# Reading a nanobody interface with YnfN

The starting design is a nanobody (VHH) modelled against YnfN, a protein from Enterobacteriaceae. All structures and binding changes described here are computed predictions, not measurements.

Target sequence: MRKLIVFFNGNDPYLIEVGEHLDSLRLEYPDTTNIDLQIMSFLYPGRDIIEECFFASDRQLDEREIIQAREMLY

Starting nanobody: EVQLVESGGGLVQPGRSLTLSCAASGFTVSDRGMGWYRQAPGKQRELVAAITPNGKIYADSVKGRFTISRDNAKNSIYLQMNSLRPEDTALYYCAAGDGAPSLHFDYWGQGTQVTVSS

The predicted pose of the binder on its target:
Amino acid sequence: MRKLIVFFNGNDPYLIEVGEHLDSLRLEYPDTTNIDLQIMSFLYPGRDIIEECFFASDRQLDEREIIQAREMLY
Amino acid sequence: EVQLVESGGGLVQPGRSLTLSCAASGFTVSDRGMGWYRQAPGKQRELVAAITPNGKIYADSVKGRFTISRDNAKNSIYLQMNSLRPEDTALYYCAAGDGAPSLHFDYWGQGTQVTVSS
């Protein structure tokens, strides 16, 4: 399984494990409307090697937000 | 003690529907993330759907066909599976986290078998 960081509905990001071939997710807001989010990758500068980090977001993110979420959740 | 008990699996024809149930004990289902995962023979376990206080998540392979829901009065979650296909054949697991922001699911049921075959 692949680790996926989810940024959704203005909440704090969370980590979920998904299938490695998954390209998108459907998320449902509290008002029952839906959004399809594409799974994106980010090259995270690990201690020894650069690591691929996967995320999905219903908003634009800057690079710091993704890095901070990875450091908190992994 | 946390326990998760799945039920509702069976043998069905393609195009039919099933409802899976997961009865939880030892915690309140509204307090943490829960989900349905499945594992077909020879494949890795994969997410089907998850429910959190913040919303619901569906894998693209089941979106529009499956619906996850929660019944707080029965302390249970459900998976409504419509338009079943042979590729949905798998052992389906209920999973629960420990309340942390990471949905690392620490608790798993024994699984309920769903077989879709003509």
């Amino acid at each position: 399984m692949r680790k996926l960081i989810v940024f959704f509905n203005g909440n704090d990001p969370y980590l979920i494990e998904v299938g490695e071939h998954l390209d998108s997710l459907r998320l449902e807001y509290p008002d029952t409307t839906n959004i399809d989010l594409q799974i994106m990758s980010f090259l995270y500068p690990g201690r020894d090697i650069i690591e691929e980090c996967f995320f999905a977001s219903d908003r634009q993110l800057d690079e710091r937000e993704i890095i901070q979420a990875r450091e908190m959740l992994y | 003690e946390v326990q998760l008990v799945e039920s509702g699996g069976g043998l069905v024809q393609p195009g039919r529907s099933l409802t899976l149930s997961c009865a939880a004990s030892g915690f309140t289902v509204s307090d943490r993330g829960m989900g349905w995962y499945r594992q077909a023979p020879g494949k890795q376990r994969e997410l089907v759907a998850a429910i959190t206080p913040n919303g619901k998540i569906y894998a693209d392979s089941v979106k529009g066909r499956f619906t996850i829901s929660r019944d707080n009065a029965k302390n249970s979650i459900y998976l409504q599976m419509n338009s079943l296909r042979p590729e949905d054949t798998a052992l389906y697991y209920c999973a629960a986290g420990d309340g942390a922001p990471s949905l690392h699911f620490d608790y798993w049921g024994q699984g309920t078998q769903v077989t879709v075959s003509s």

Residues are numbered sequentially along each chain, not by an antibody scheme. The nanobody sits mainly against the target's strands. Its Lys56, Tyr58 and Asp60 form backbone hydrogen bonds with target Glu28, Arg26 and Ser24, respectively. Ile57 of CDR2 rests on target Tyr14, Leu25 and Leu27, while Leu103 and Phe105 of CDR3 meet target Ile16. From the framework, Tyr37 contacts target Met1 and Glu17, Leu47 covers target Ile16 and Val18, and Lys63 forms a salt bridge with target Asp36.

Each variant is made from the best design so far and compared with it.

## 1. Isoleucine in place of Gly55

Predicted binding is far stronger with this CDR2 replacement. Glycine only grazes target Glu28, whereas isoleucine lies against target Phe8, Tyr14 and Leu27. Covering these hydrophobic side chains probably outweighs what is lost: binder Asn54 gives up its hydrogen bond and packing with target Asn11, and binder Ile57 leaves target Tyr14. Ile55 is carried forward.

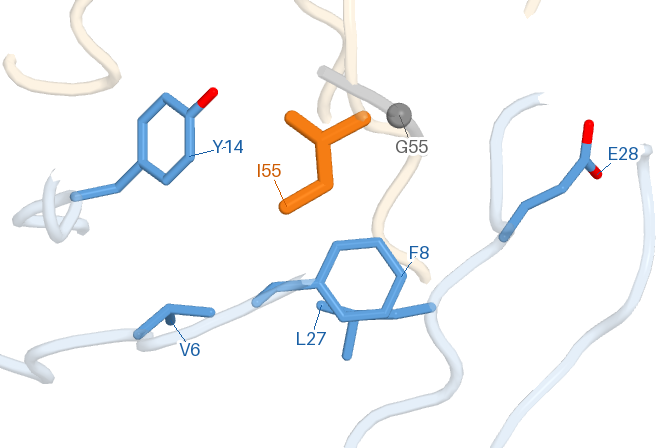
Isoleucine (orange) in place of Gly55 (gray), with target Phe8, Tyr14, Leu27 and Glu28 in blue. Throughout, dashed lines are the polar contacts of just the one model drawn; the text follows the consensus of the predictions, so the two can differ.

## 2. Aspartate in place of His104

This CDR3 replacement leaves predicted binding essentially unchanged. Histidine scarcely reaches target Leu15, and aspartate forms a backbone hydrogen bond with it. That bond does not use the new carboxylate, which may add little. His104 stays.

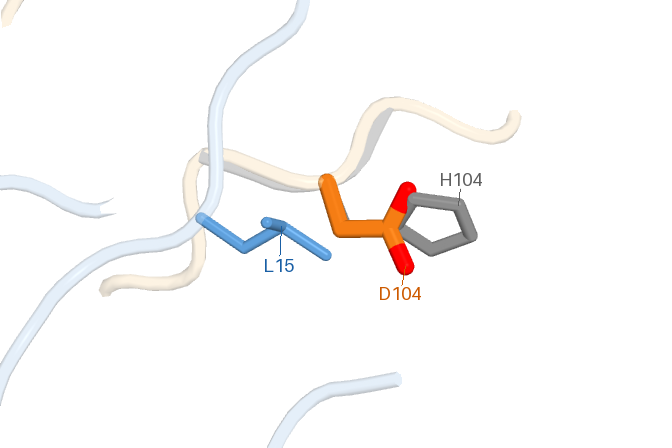
Aspartate in place of His104, beside target Leu15.

## 3. Phenylalanine in place of Leu103

The variant underperforms greatly in silico. Leucine fits against target Tyr14 and Ile16, but with phenylalanine the nanobody has no reliable placement. Both residues are hydrophobic, so the ring's size or shape is the likely difficulty. Leu103 is kept.

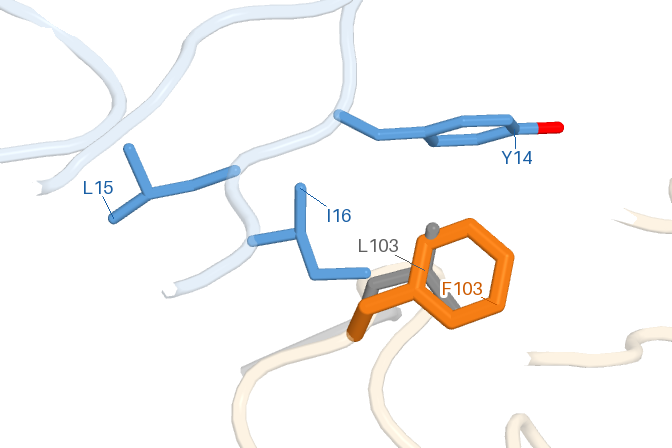
Phenylalanine in place of Leu103, with target Tyr14, Leu15 and Ile16.

## 4. Alanine in place of Lys56

Alanine here is predicted to diminish binding sharply. Besides its backbone bond, lysine lies along target Glu28 and forms a salt bridge with it. The variant's pose is uncertain, plausibly because a methyl group supplies neither the reach nor the charge. Lys56 remains.

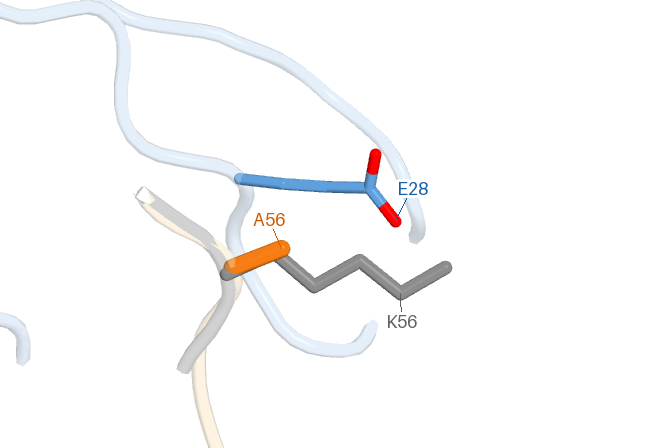
Alanine in place of Lys56, overlaid on the earlier pose near target Glu28.

## 5. Leucine in place of Ala59

Predicted binding becomes much weaker, so Ala59 stays. This CDR2 alanine sits at the fringe of target Leu22, Ser24 and Leu25. Leucine yields no dependable pose, perhaps because it lacks room between binder Tyr58 and Asp60, whose backbones lie close to the target.

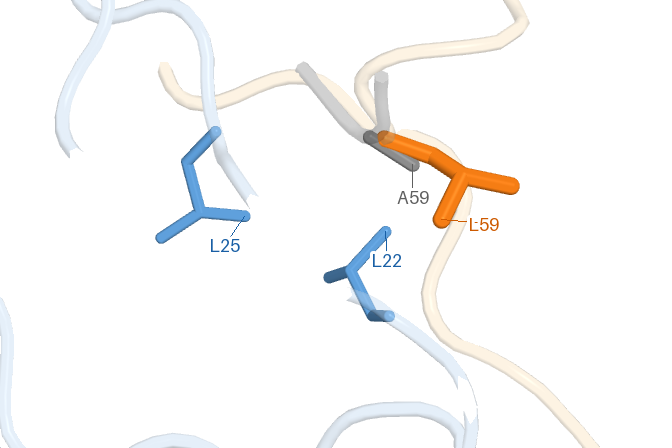
Leucine in place of Ala59, overlaid on the earlier pose near target Leu22 and Leu25.

## 6. Arginine in place of Lys56

This variant underperforms by a wide margin in silico and is set aside. Arginine preserves the charge that pairs lysine with target Glu28, yet the complex cannot be modelled with confidence. Charge alone seems insufficient, and the broad guanidinium group may fit less well than lysine's compact amine.

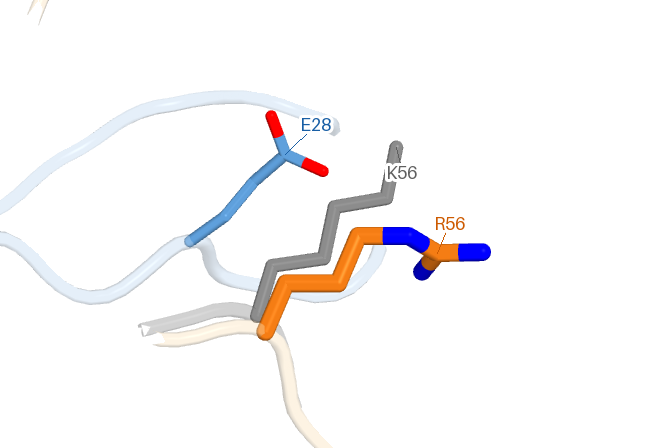
Arginine in place of Lys56, beside target Glu28.

## 7. Tryptophan in place of Asn54

With tryptophan, predicted binding is far weaker. In the best design so far, asparagine only skims target Asn11, Tyr14, Glu28 and Pro30. No clear pose emerges for the variant, suggesting that light contact need not mean room for a large ring. Asn54 is retained.

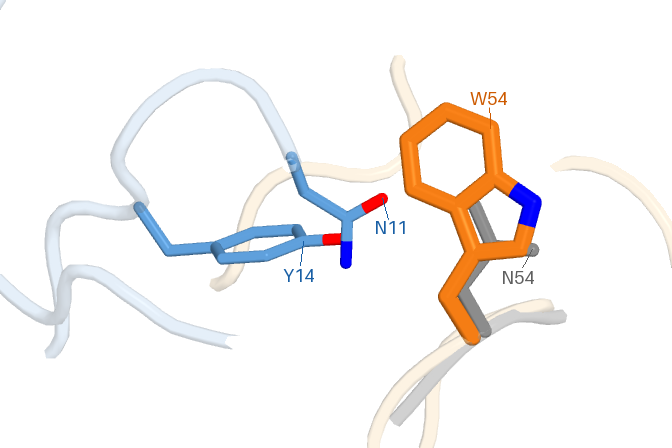
Tryptophan in place of Asn54, overlaid on the earlier pose near target Asn11 and Tyr14.

## 8. Valine in place of Ala50

This CDR2 replacement is predicted to diminish binding greatly. Alanine brushes target Ile16, while valine makes no consistent target contact. Binder Asn54 gains a hydrogen bond to target Tyr14, and binder Leu103 a backbone bond with target Leu15, but binder Leu47 loses its packing against target Ile16. The added bulk may unsettle its neighbours. Ala50 stays.

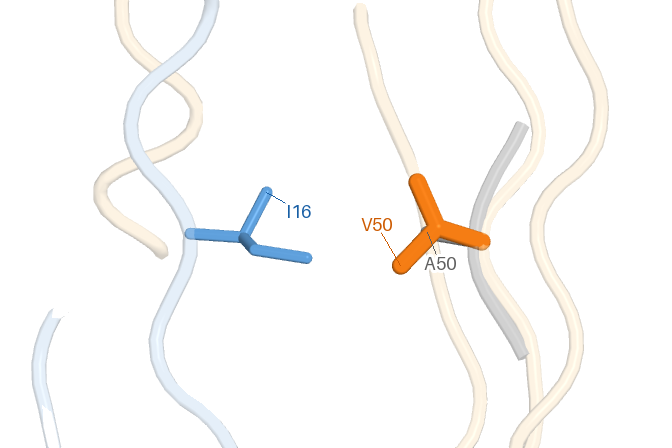
Valine in place of Ala50, beside target Ile16.

## 9. Leucine in place of Lys56

In silico, leucine underperforms badly and is not kept. Lysine's packing and salt bridge with target Glu28 give way to an uncertain pose. Together with the alanine and arginine variants, this suggests that the position needs both positive charge and a slender, flexible chain.

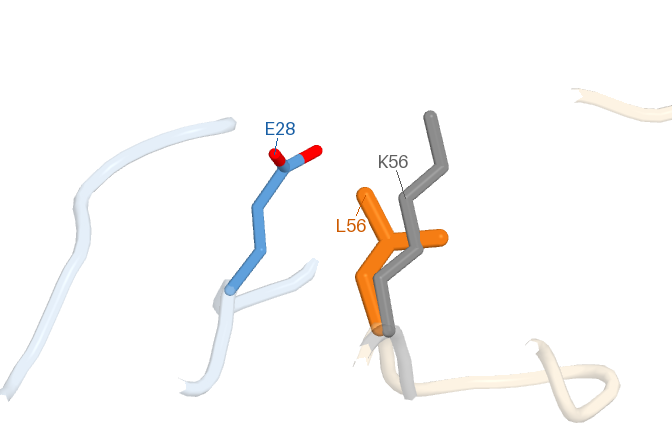
Leucine in place of Lys56, overlaid on the earlier pose near target Glu28.

## 10. Glutamate in place of Ile57

Binding is predicted to be much weaker. Isoleucine nestles against target Leu25 and Leu27, and the glutamate variant finds no settled position. Burying a carboxylate against two leucines would probably strip away its water without offering a polar partner. Ile57 remains.

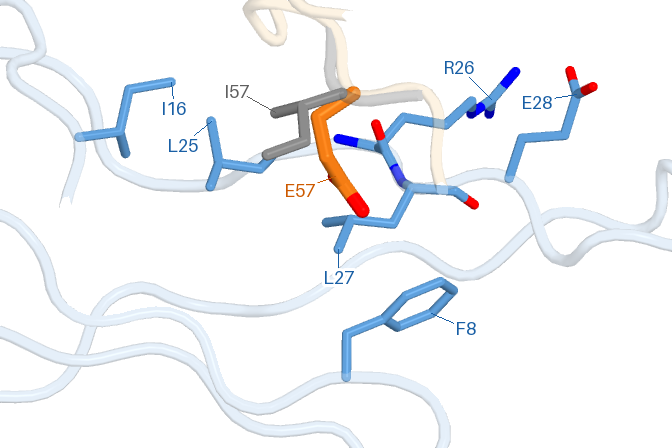
Glutamate in place of Ile57, overlaid on the earlier pose near target Leu25, Arg26 and Leu27.

## 11. Leucine in place of Asn54 and arginine in place of Tyr58

The pair underperforms heavily in silico and is dropped. Beforehand, binder Asn54 has only glancing contacts, and binder Tyr58 pairs with the backbone of target Arg26. Afterwards, the pose is unreliable. The new arginine might repel target Arg26, or leucine might crowd the loop, but their effects cannot be separated.

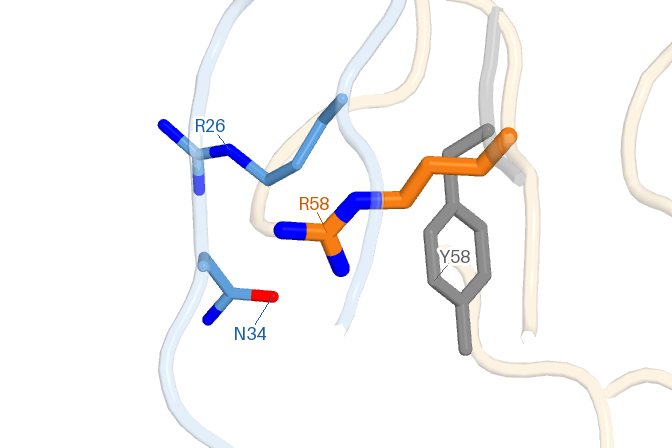
Arginine in place of Tyr58, overlaid on the earlier pose near target Arg26 and Asn34.

## 12. Glutamine in place of His104

Glutamine is predicted to boost binding. It settles against target Leu15, which histidine hardly meets. Longer than aspartate and uncharged, it may lay its methylene groups on the leucine while leaving its amide in water. Gln104 joins Ile55 in the best design so far.

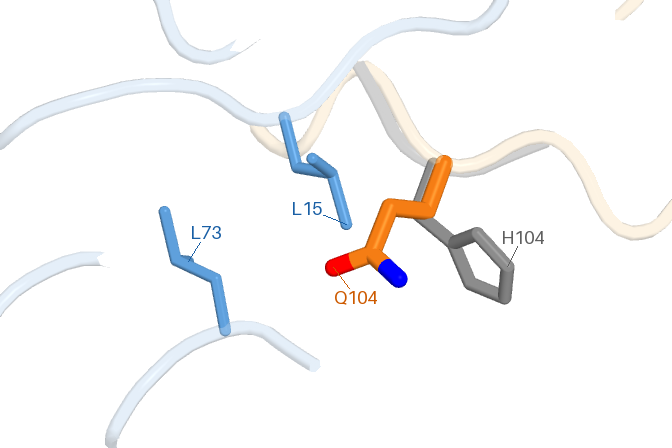
Glutamine in place of His104, with target Leu15 and Leu73.

## 13. Tyrosine in place of Ala50 and glutamate in place of Thr52

Together, these replacements make predicted binding far weaker, and neither is kept. Alanine lightly touches target Ile16, while threonine both rests against target Tyr14 and hydrogen-bonds to it. The variant lacks a trustworthy pose. Crowding at position 50 would agree with the valine result, though losing threonine could also matter.

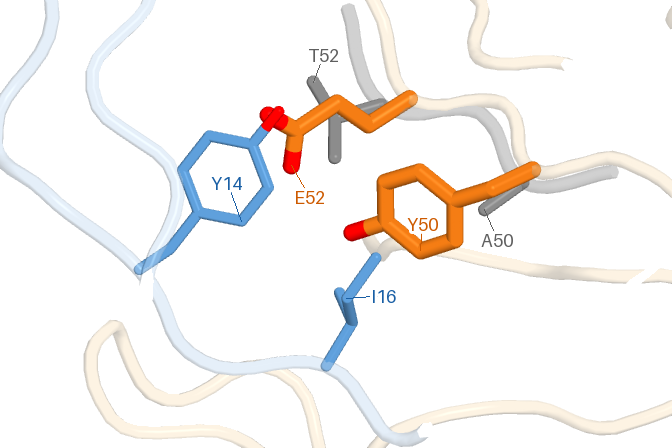
Tyrosine in place of Ala50 and glutamate in place of Thr52, with target Tyr14 and Ile16.

## 14. Threonine in place of Ile57

The variant underperforms severely in silico, so Ile57 stays. Threonine is branched like isoleucine but smaller and polar, and the nanobody's placement becomes doubtful. Even without introducing a charge, it probably offers too little hydrocarbon to cover target Leu25 and Leu27.

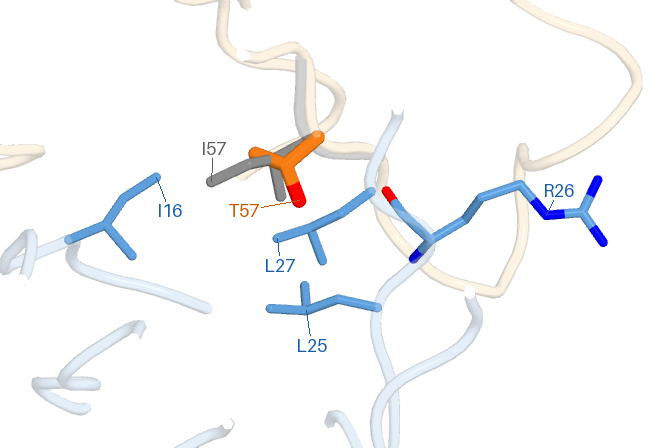
Threonine in place of Ile57, overlaid on the earlier pose near target Ile16, Leu25 and Leu27.

## 15. Leucine in place of Gln104

Predicted binding is much weaker with leucine. It extends glutamine's contact with target Leu15 to target Ile16 and Glu17, and binder Asp60 gains packing against target Ser24. However, binder Ile55 loses target Leu27, and binder Lys56 loses its salt bridge with target Glu28. A closer fit at CDR3 may come at the expense of CDR2. Gln104 is retained.

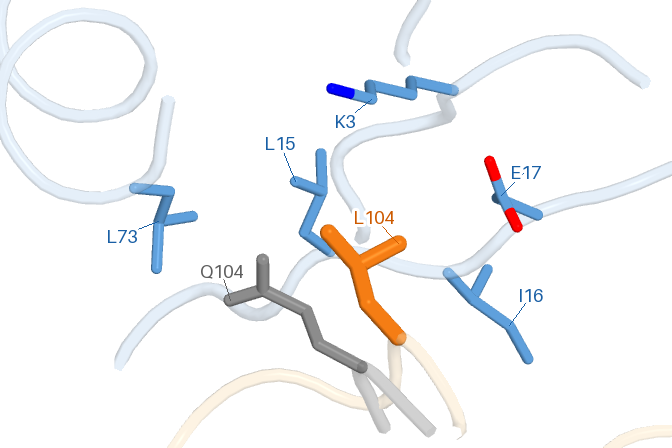
Leucine in place of Gln104, with target Leu15, Ile16 and Glu17.

## 16. Glycine in place of Asn54 and serine in place of Pro101

In silico, this variant roughly matches the best design so far. Glycine's backbone hydrogen-bonds to target Asn11, which asparagine only grazes. In CDR3, serine is as marginal to target Tyr14 as proline. The new bond brings no evident net advantage, and neither replacement is carried forward.

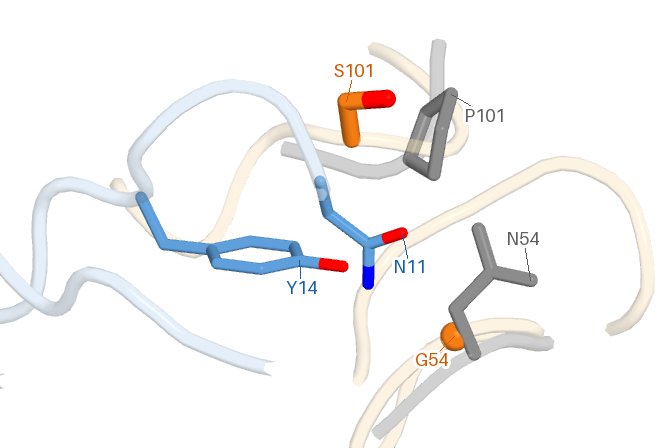
Glycine in place of Asn54 and serine in place of Pro101, with target Asn11 and Tyr14.

## 17. Arginine in place of Ile55

This replacement is predicted to diminish binding steeply. Isoleucine covers target Phe8, Tyr14 and Leu27, whereas arginine leaves the pose unresolved. A long, charged side chain probably suits this largely nonpolar patch poorly. Ile55 stays.

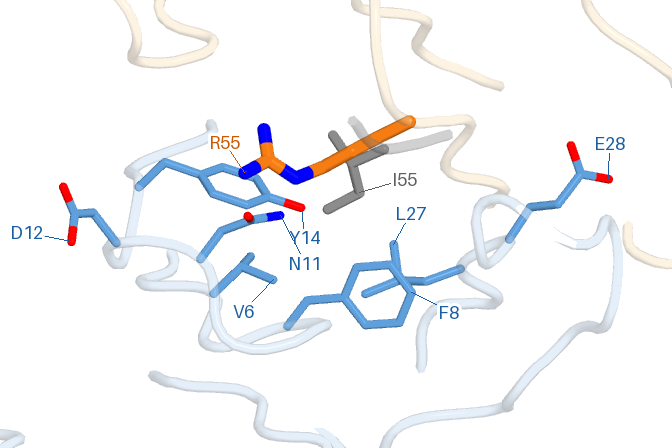
Arginine in place of Ile55, with target Phe8, Tyr14 and Leu27.

## 18. Valine in place of Ile57

Valine makes predicted binding far weaker and is not adopted. It is hydrophobic and just one carbon smaller, yet gives no convincing pose. As with threonine, the likely shortfall is reach: meeting target Leu25 and Leu27 seems to take isoleucine's full nonpolar length.

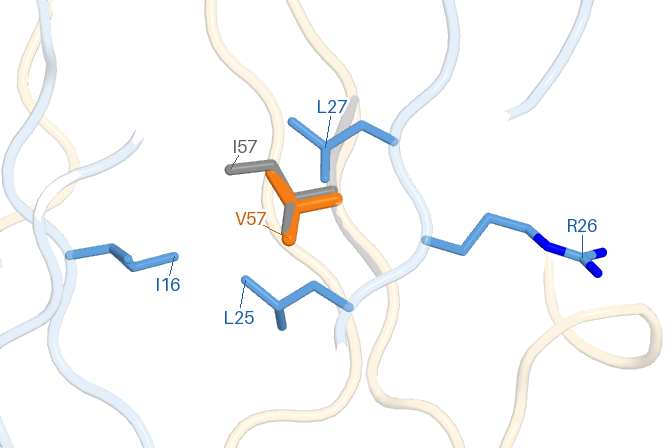
Valine in place of Ile57, with target Ile16, Leu25 and Leu27.

## 19. Leucine in place of Ile55 and glycine in place of Pro101

The pair outperforms the best design so far in silico, and both replacements are kept. Leucine still lies against target Phe8 and Tyr14, though no longer against target Leu27. Glycine, like proline, only skims target Tyr14. These contacts do not explain the gain, and neither replacement can be credited alone.

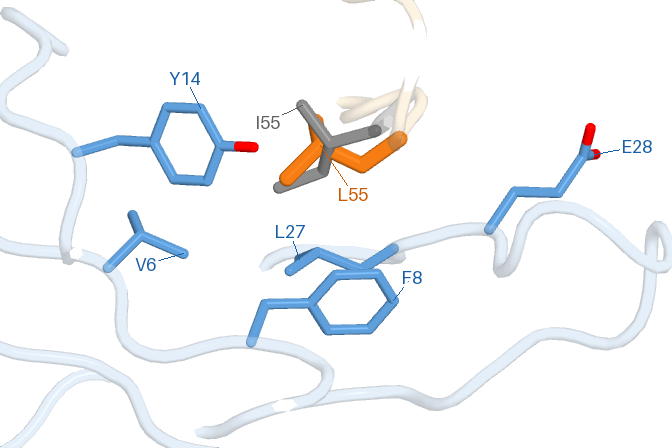
Leucine in place of Ile55, with target Phe8, Tyr14 and Leu27.

## What YnfN wants from a binder

Variant 19 is the best overall, with a confidently modelled interface and far stronger predicted binding than the start. It carries leucine in place of Gly55, glycine in place of Pro101 and glutamine in place of His104.

Final nanobody: EVQLVESGGGLVQPGRSLTLSCAASGFTVSDRGMGWYRQAPGKQRELVAAITPNLKIYADSVKGRFTISRDNAKNSIYLQMNSLRPEDTALYYCAAGDGAGSLQFDYWGQGTQVTVSS

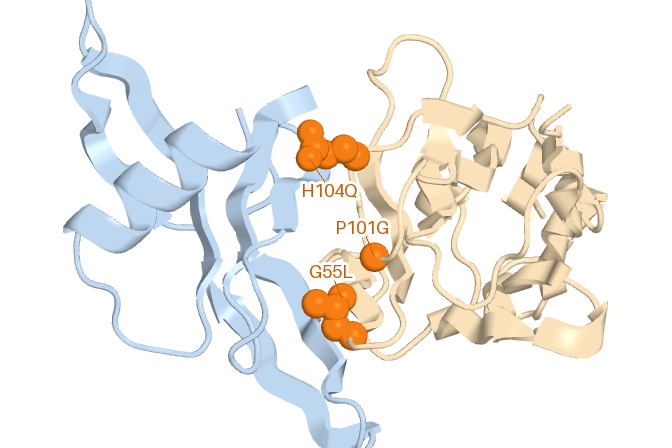
The final complex, with the target pale blue, the nanobody pale orange and side chains that differ from the start as orange spheres.

The predictions favor a CDR2 that pairs with the target's backbone from Ser24 to Glu28, helped by framework Asp60, and presents closely fitted side chains. They favor leucine or isoleucine at binder position 55 against target Phe8 and Tyr14, lysine at 56 for target Glu28, and isoleucine at 57 against target Leu25 and Leu27. In CDR3, they favor leucine at 103 against target Tyr14 and Ile16, and neutral, polar glutamine at 104 beside target Leu15. Binder Thr52, Tyr58 and Gly101 are reasonable to keep, although the evidence comes only from paired replacements.

The predictions disfavor added bulk at binder positions 50, 54, 59 and 103, charge at 55 or 57, and leucine at 104. Even arginine at 56 and valine at 57 fare poorly, so this surface appears to require the fitting shape as well as suitable chemistry.